Side-chain replacements in a nanobody against an NYN domain protein

The nanobody covered a largely helical surface on its target, an NYN domain-containing protein from Actinomycetota. On this surface, exposed isoleucine, leucine and alanine side chains lay among acidic residues and arginines. All structures and binding outcomes here were computed, not measured, so each is a prediction drawn from a modeled interface.

Target sequence: MPRRPARRAATPASQPPDASTQRTVLVDAENVRRSIWPNIPGDELVALSEDWAREHEVDVVVVFEREGETADEWLIREAARFSPYWLVTSDRELRELAGRGAERVIGGGSFARELLKRR

Starting nanobody: QVQLQESGGGLVQAGGSLRLSCVASGRLTSEDLMVWFRQAPGKERKFVAAIIDEYTRYAESVKGRFTISRDNAKNTVHLQMNSLKPEDTAVYYCHSTDIKTLEEYWGKGTQVTVSS

Co-folded model of the target and the binder:
Amino acid sequence: MPRRPARRAATPASQPPDASTQRTVLVDAENVRRSIWPNIPGDELVALSEDWAREHEVDVVVVFEREGETADEWLIREAARFSPYWLVTSDRELRELAGRGAERVIGGGSFARELLKRR
Amino acid sequence: QVQLQESGGGLVQAGGSLRLSCVASGRLTSEDLMVWFRQAPGKERKFVAAIIDEYTRYAESVKGRFTISRDNAKNTVHLQMNSLKPEDTAVYYCHSTDIKTLEEYWGKGTQVTVSS
């Protein structure tokens, strides 16, 4: 199997028990962090996303490029395994290629603005 | 069940072309995600190209040289490979995810060898 992109989401041990109804929110990290000026640092994006996920009682996976696989490529192949999931990206093609199985697709800029309100 | 069968691989000189086909023996529509991967000897399997409906995405290393397309009447997805380079040498796999059941299907692969 291809190696999974690095995962910077909150540790599962600090979250409620996993339930079949709990959403996983898959975040296209570069799309989100670059949607706003100044760009959100990667570590800050992870921290804000984890805080947001905790408050909304969802799981989050912030997907970065790693070792020969872009976040897009990983999402196209892997996203369906997280059903039910939400996808966060404004990339038009990625929303189709990885988001058809998503319960909801959220724009990267909208998500970035929501995260930054919580600073 | 969906079964996927790749064909069209072979030996070709650098600069040449090949056309790969992936035939599904179950239900394959334009609404199903189809992806080509490749695996070079001793390397991890890598993304090549994906298609759903009219939407496509290509790995940077193949952009402008490879074209993915779908023939729904024949339940077939193609990968047209032009301007082939020795580094394109790999086993090429087609992969599908059923958007309703989220089940994954893999073909057995077809060898592409590009000689200098």

Numbering runs sequentially along each chain, not by an antibody scheme. At the start, binder Leu33 in CDR1 and framework Phe47 rested on target Ile76. Phe47 also met target Glu73, and framework Phe37 met Arg77. In CDR2, Ile52 and Tyr55 lay against the target helix bearing Glu96, Asp53 paired with target Arg100, and Arg57 paired with three target acids. In CDR3, Leu102 covered target Ala80 and Glu104 paired with Arg81. Each round altered the best design so far, called the reference, and was judged against it.

Introduced together in round 1, Ile51Trp in CDR2 and Leu102Gln in CDR3 were a large setback for predicted binding. Ile51 had only grazed target Leu97, while Leu102 had covered Ala80. The variant had no reliable pose, so its contacts were unknown. Either the bulky tryptophan or the polar glutamine could have been responsible.

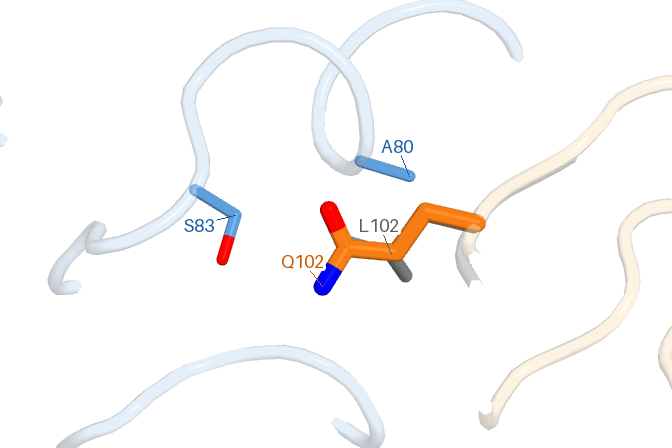
Leu102Gln near target Ala80 and Ser83, laid onto the earlier pose, with the old side chain gray, the new one orange and target residues blue. Only one of the repeated predictions is pictured each time, with dashes for its possible hydrogen bonds; the discussion ignores those that don't recur across predictions.

In round 2, Thr56Arg in CDR2 fell far short of the reference in predicted binding. Thr56 had lightly touched target Glu93 and Leu97. An arginine might seem a natural partner for that glutamate, but no dependable pose emerged. The long, charged side chain may have disturbed the loop beside binder Arg57.

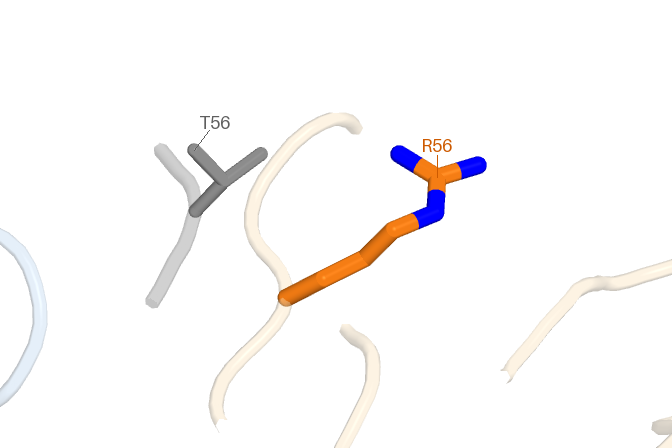
Thr56Arg, with no target residue close enough to be drawn.

Following Thr97Phe in round 3, the nanobody was predicted to bind much more weakly. This CDR3 threonine had just reached target Ala80, and the variant could not be placed with confidence. A phenyl ring probably needed more room than the position offered.

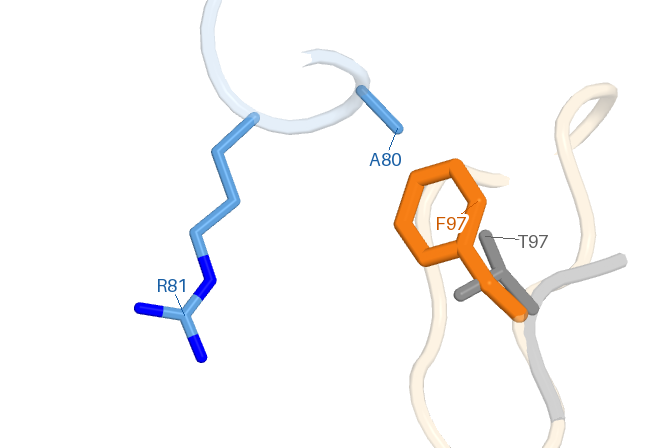
Thr97Phe near target Ala80 and Arg81, laid onto the earlier pose.

His95Trp, at the base of CDR3 in round 4, greatly enhanced the predicted affinity of the complex. The histidine had made no consistent target contact, whereas the tryptophan lay against target Arg77. A broad indole ring suits the long side chain and flat charged group of arginine, and it plausibly bridged a gap that histidine left open. This variant became the reference.

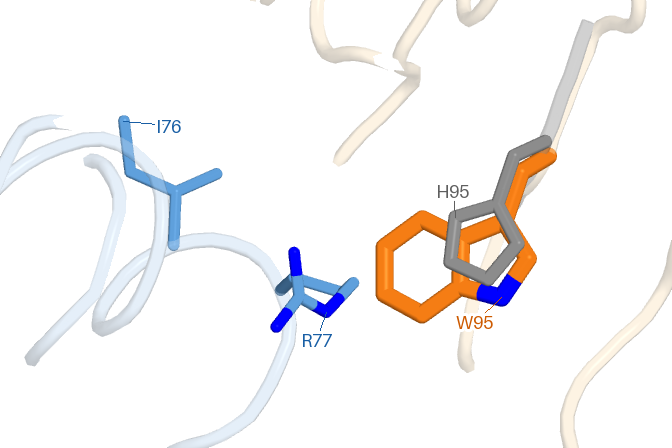
His95Trp with target Ile76 and Arg77.

Round 5 brought Arg57Pro in CDR2 and Ile99Val in CDR3, a major setback for modeled binding. Arg57 had formed salt bridges with target Asp72, Asp91 and Glu93 and leaned on Ile76, while Ile99 had met target Arg100 and Gly101. No trustworthy pose remained. Proline cannot make salt bridges and restricts the backbone, making it the likelier cause, though the two replacements were not separated.

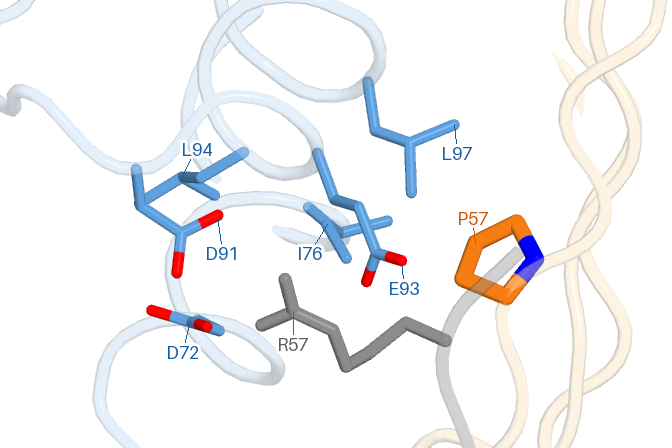
Arg57Pro with target Asp72, Ile76, Asp91, Glu93, Leu94 and Leu97.

Ile51Phe, in round 6, performed far below the reference in the prediction. The isoleucine's faint contact with target Leu97 gave way to an uncertain pose. Both aromatic replacements at this position had now appeared in much poorer variants. In nanobodies this side chain usually points into the fold, so a ring may have distorted CDR2.

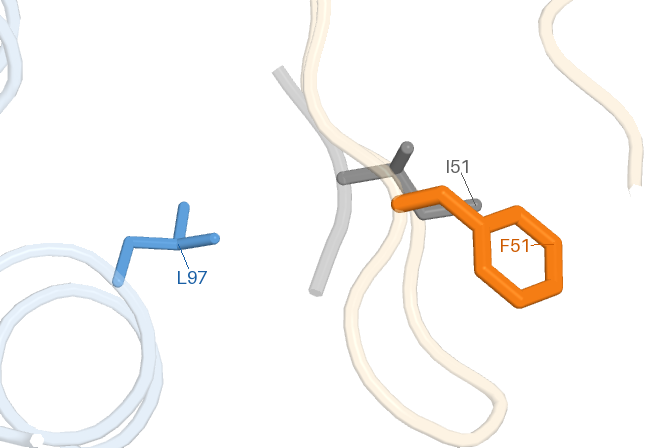
Ile51Phe with target Leu97.

After Ile52Pro in round 7, binding was expected to be much weaker. Ile52 had nestled against target Glu96, Leu97 and Arg100, where it could cover the leucine and the nonpolar stems of the charged residues. The variant lacked a convincing pose. Proline probably shortened that reach and strained the CDR2 backbone.

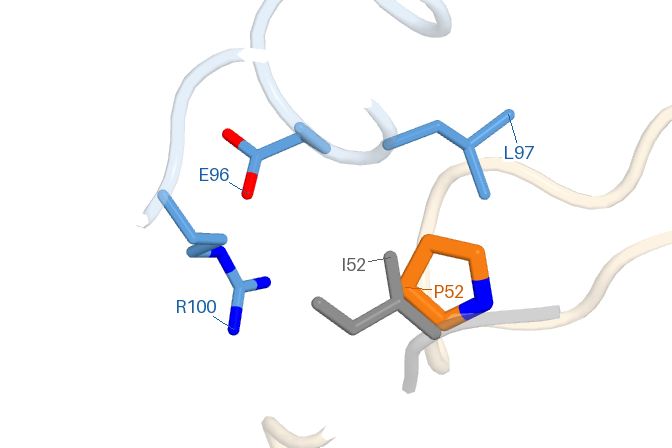
Ile52Pro near target Glu96, Leu97 and Arg100, laid onto the earlier pose.

In round 8, Glu31Gly in CDR1 with Thr97Val in CDR3 raised the predicted affinity. Position 31 skimmed target Arg100 both before and after. Thr97 had no steady contact in this reference, and valine lightly touched target Ala80. Valine keeps the shape of threonine but trades a hydroxyl for a methyl, which should suit a neighboring alanine. This round alone could not divide the credit, and both replacements entered the reference.

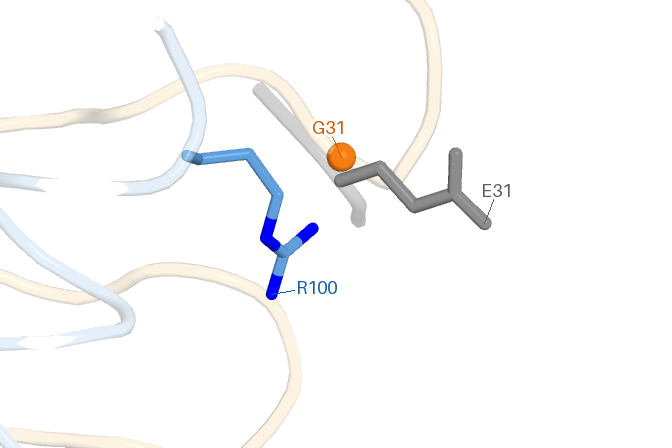
Glu31Gly with target Arg100.

Made together in round 9, Gly31Asp and Trp95His were a severe setback for predicted binding. Asp31 gained a salt bridge to target Arg100, but His95 lost the tryptophan's contact with Arg77, and binder Ala50 no longer rested on target Ile76. Given round 4, losing tryptophan was the likely cause. The new salt bridge did not rescue the variant, and its own worth remained unknown.

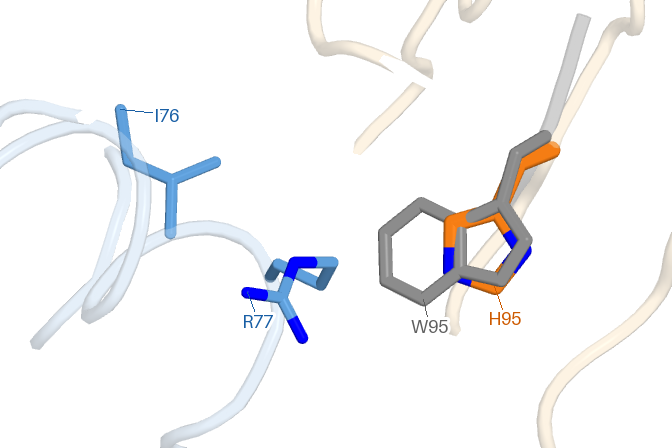
Trp95His with target Ile76 and Arg77.

In round 10, Glu54Asp in CDR2 roughly matched the reference in computed binding. Neither acid made a lasting contact with the target, so shortening the side chain while keeping its charge apparently mattered little. Glu54 was retained.

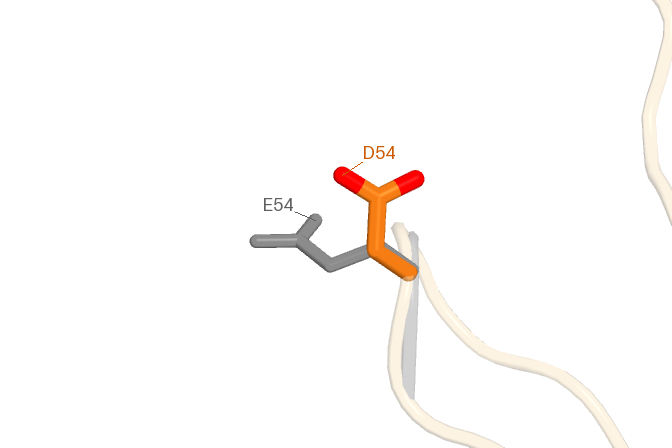
Glu54Asp, with no target residue close enough to be drawn.

With Arg57Asn in round 11, the nanobody was predicted to bind far more weakly. The salt bridges to target Asp72, Asp91 and Glu93 vanished, along with the Ile76 contact. The binder took a different pose, in which Asn57 hydrogen-bonded to target Ser83 and the backbone of Phe82. Like proline, asparagine is short and uncharged, which suggested that the original pose depended on arginine reaching the acidic cluster.

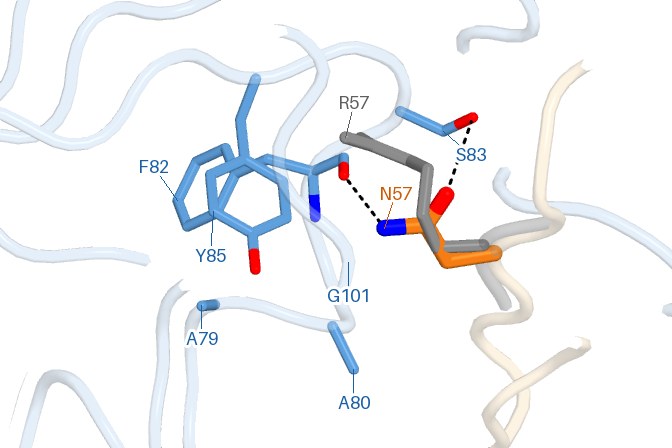
Arg57Asn with target Ala79, Ala80, Phe82, Ser83, Tyr85 and Gly101, the old binder laid onto the new pose.

Leu102Phe, in round 12, was about neutral for the modeled affinity of the complex. Leucine had covered target Ala80 and Ser83, and phenylalanine kept both contacts while also reaching Gly101. The position seemed to have room for a larger nonpolar group, but the extra contact brought no clear benefit. Leu102 stayed.

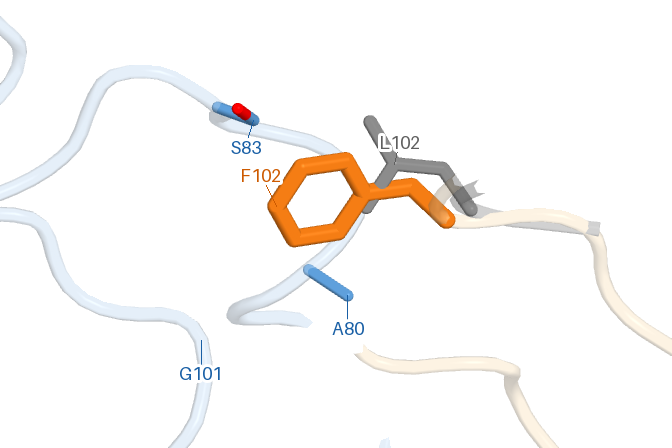
Leu102Phe with target Ala80, Ser83 and Gly101.

Introduced in round 13, Ala50Leu in CDR2 was a large setback for computed binding. The alanine's methyl group had sat directly on target Ile76, and leucine yielded no reliable pose. With binder Leu33, Phe47 and Arg57 around the same isoleucine, there was probably no space for three more carbons.

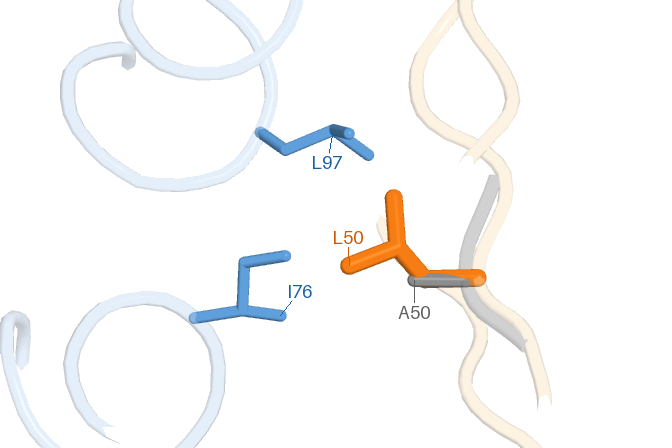
Ala50Leu near target Ile76 and Leu97, laid onto the earlier pose.

In round 14, Gly31Glu stood about level with the reference in predicted binding. Both residues only brushed target Arg100, so restoring the negative charge added no salt bridge. Gly31 was kept, but the result pointed to Thr97Val as the source of the gain in round 8.

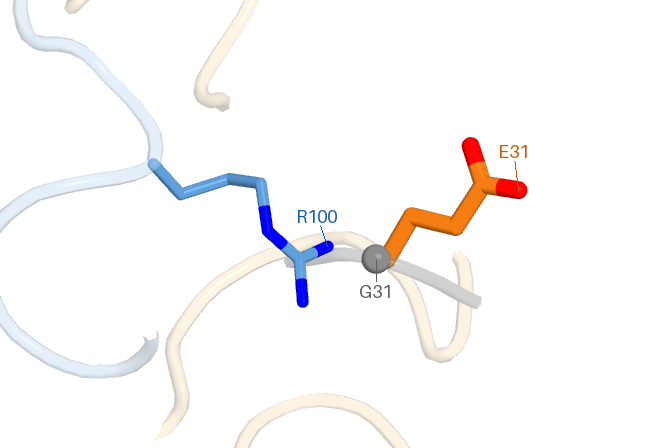
Gly31Glu with target Arg100.

Following Leu33Ser in round 15, expected binding was much weaker. This CDR1 leucine had pressed against target Ile76, and the serine variant could not be confidently positioned. A small polar side chain probably left the isoleucine poorly covered, suggesting that position 33 needed nonpolar bulk.

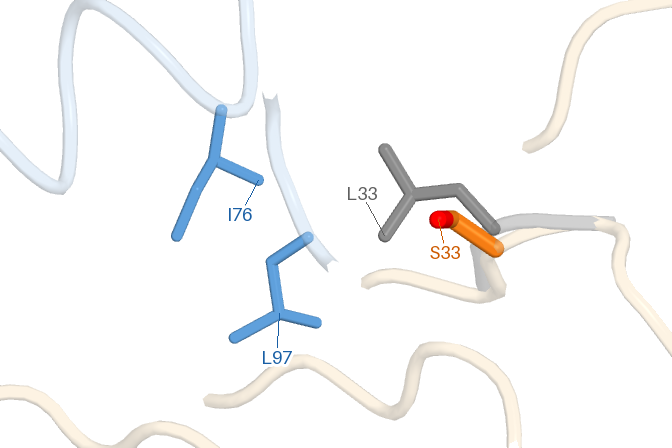
Leu33Ser near target Ile76 and Leu97, laid onto the earlier pose.

In round 16, Asp98Glu in CDR3 enhanced the predicted affinity. Neither side chain touched the target consistently, so the contacts did not explain the gain. An effect on the shape of the loop was possible but not shown. Glu98 joined the reference.

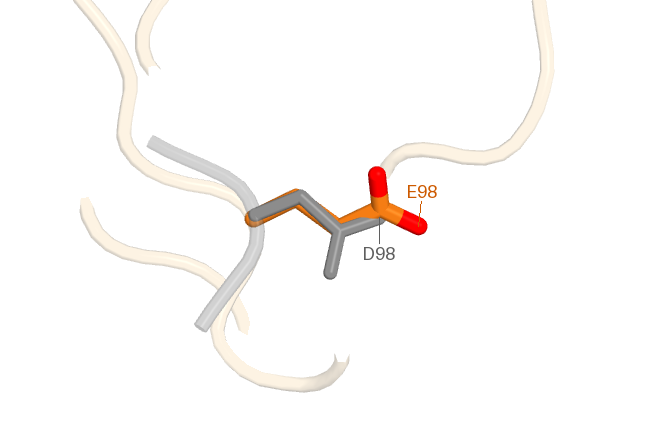
Asp98Glu, with no target residue close enough to be drawn.

Val97Thr, introduced in round 17, was a setback for predicted binding. Both side chains lightly touched target Ala80, but with threonine, binder Ala50 lost its contact with target Ile76. This isolated the benefit of valine, which was retained. Together with round 3, it suggested that position 97 wanted a small nonpolar group, perhaps to help seat the neighboring residues.

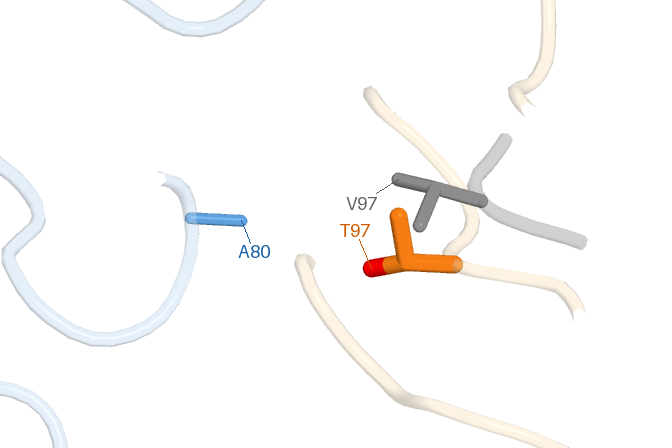
Val97Thr with target Ala80.

The best design overall was the reference from round 16, carrying Glu31Gly, His95Trp, Thr97Val and Asp98Glu. It had a confidently modeled interface and was predicted to bind far better than the starting nanobody.

Final nanobody: QVQLQESGGGLVQAGGSLRLSCVASGRLTSGDLMVWFRQAPGKERKFVAAIIDEYTRYAESVKGRFTISRDNAKNTVHLQMNSLKPEDTAVYYCWSVEIKTLEEYWGKGTQVTVSS

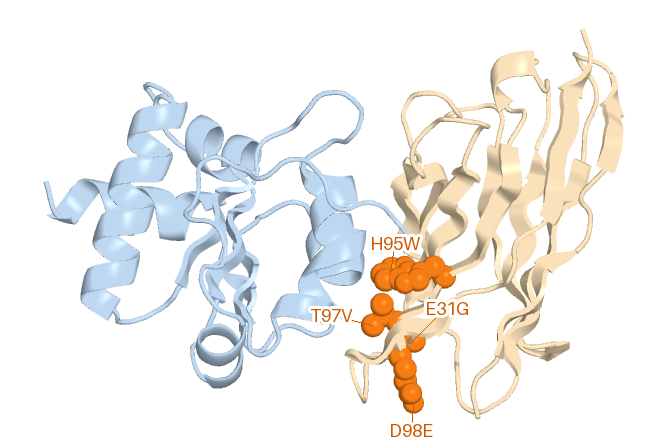
The whole final complex, with the target pale blue, the binder pale orange and the side chains that differ from the start as orange spheres.

For this target, the predictions favored a close nonpolar fit around Ile76, supplied by binder Leu33, Phe47 and a small Ala50. They favored tryptophan at binder position 95, joining Phe37 against target Arg77, and a long, positive arginine at 57 facing target Asp72, Asp91 and Glu93. Binder Ile52 suited the patch around target Leu97. Near target Ala80, valine was preferred at 97, and leucine or phenylalanine served at 102. Glutamate was preferred at 98 for no evident reason, while the alternatives at 54 (glutamate or aspartate) and 31 (glycine or glutamate) were about equal. The salt bridges from binder Asp53 to target Arg100 and from binder Glu104 to target Arg81 persisted, though neither was tested.

The predictions argued against leucine at binder position 50, aromatic rings at 51 and 97, arginine at 56, proline at 52, serine at 33 and any loss of Arg57. They favored added bulk where it could reach uncovered target surface, as at 95, and gave little reason to count an extra contact as a gain in itself.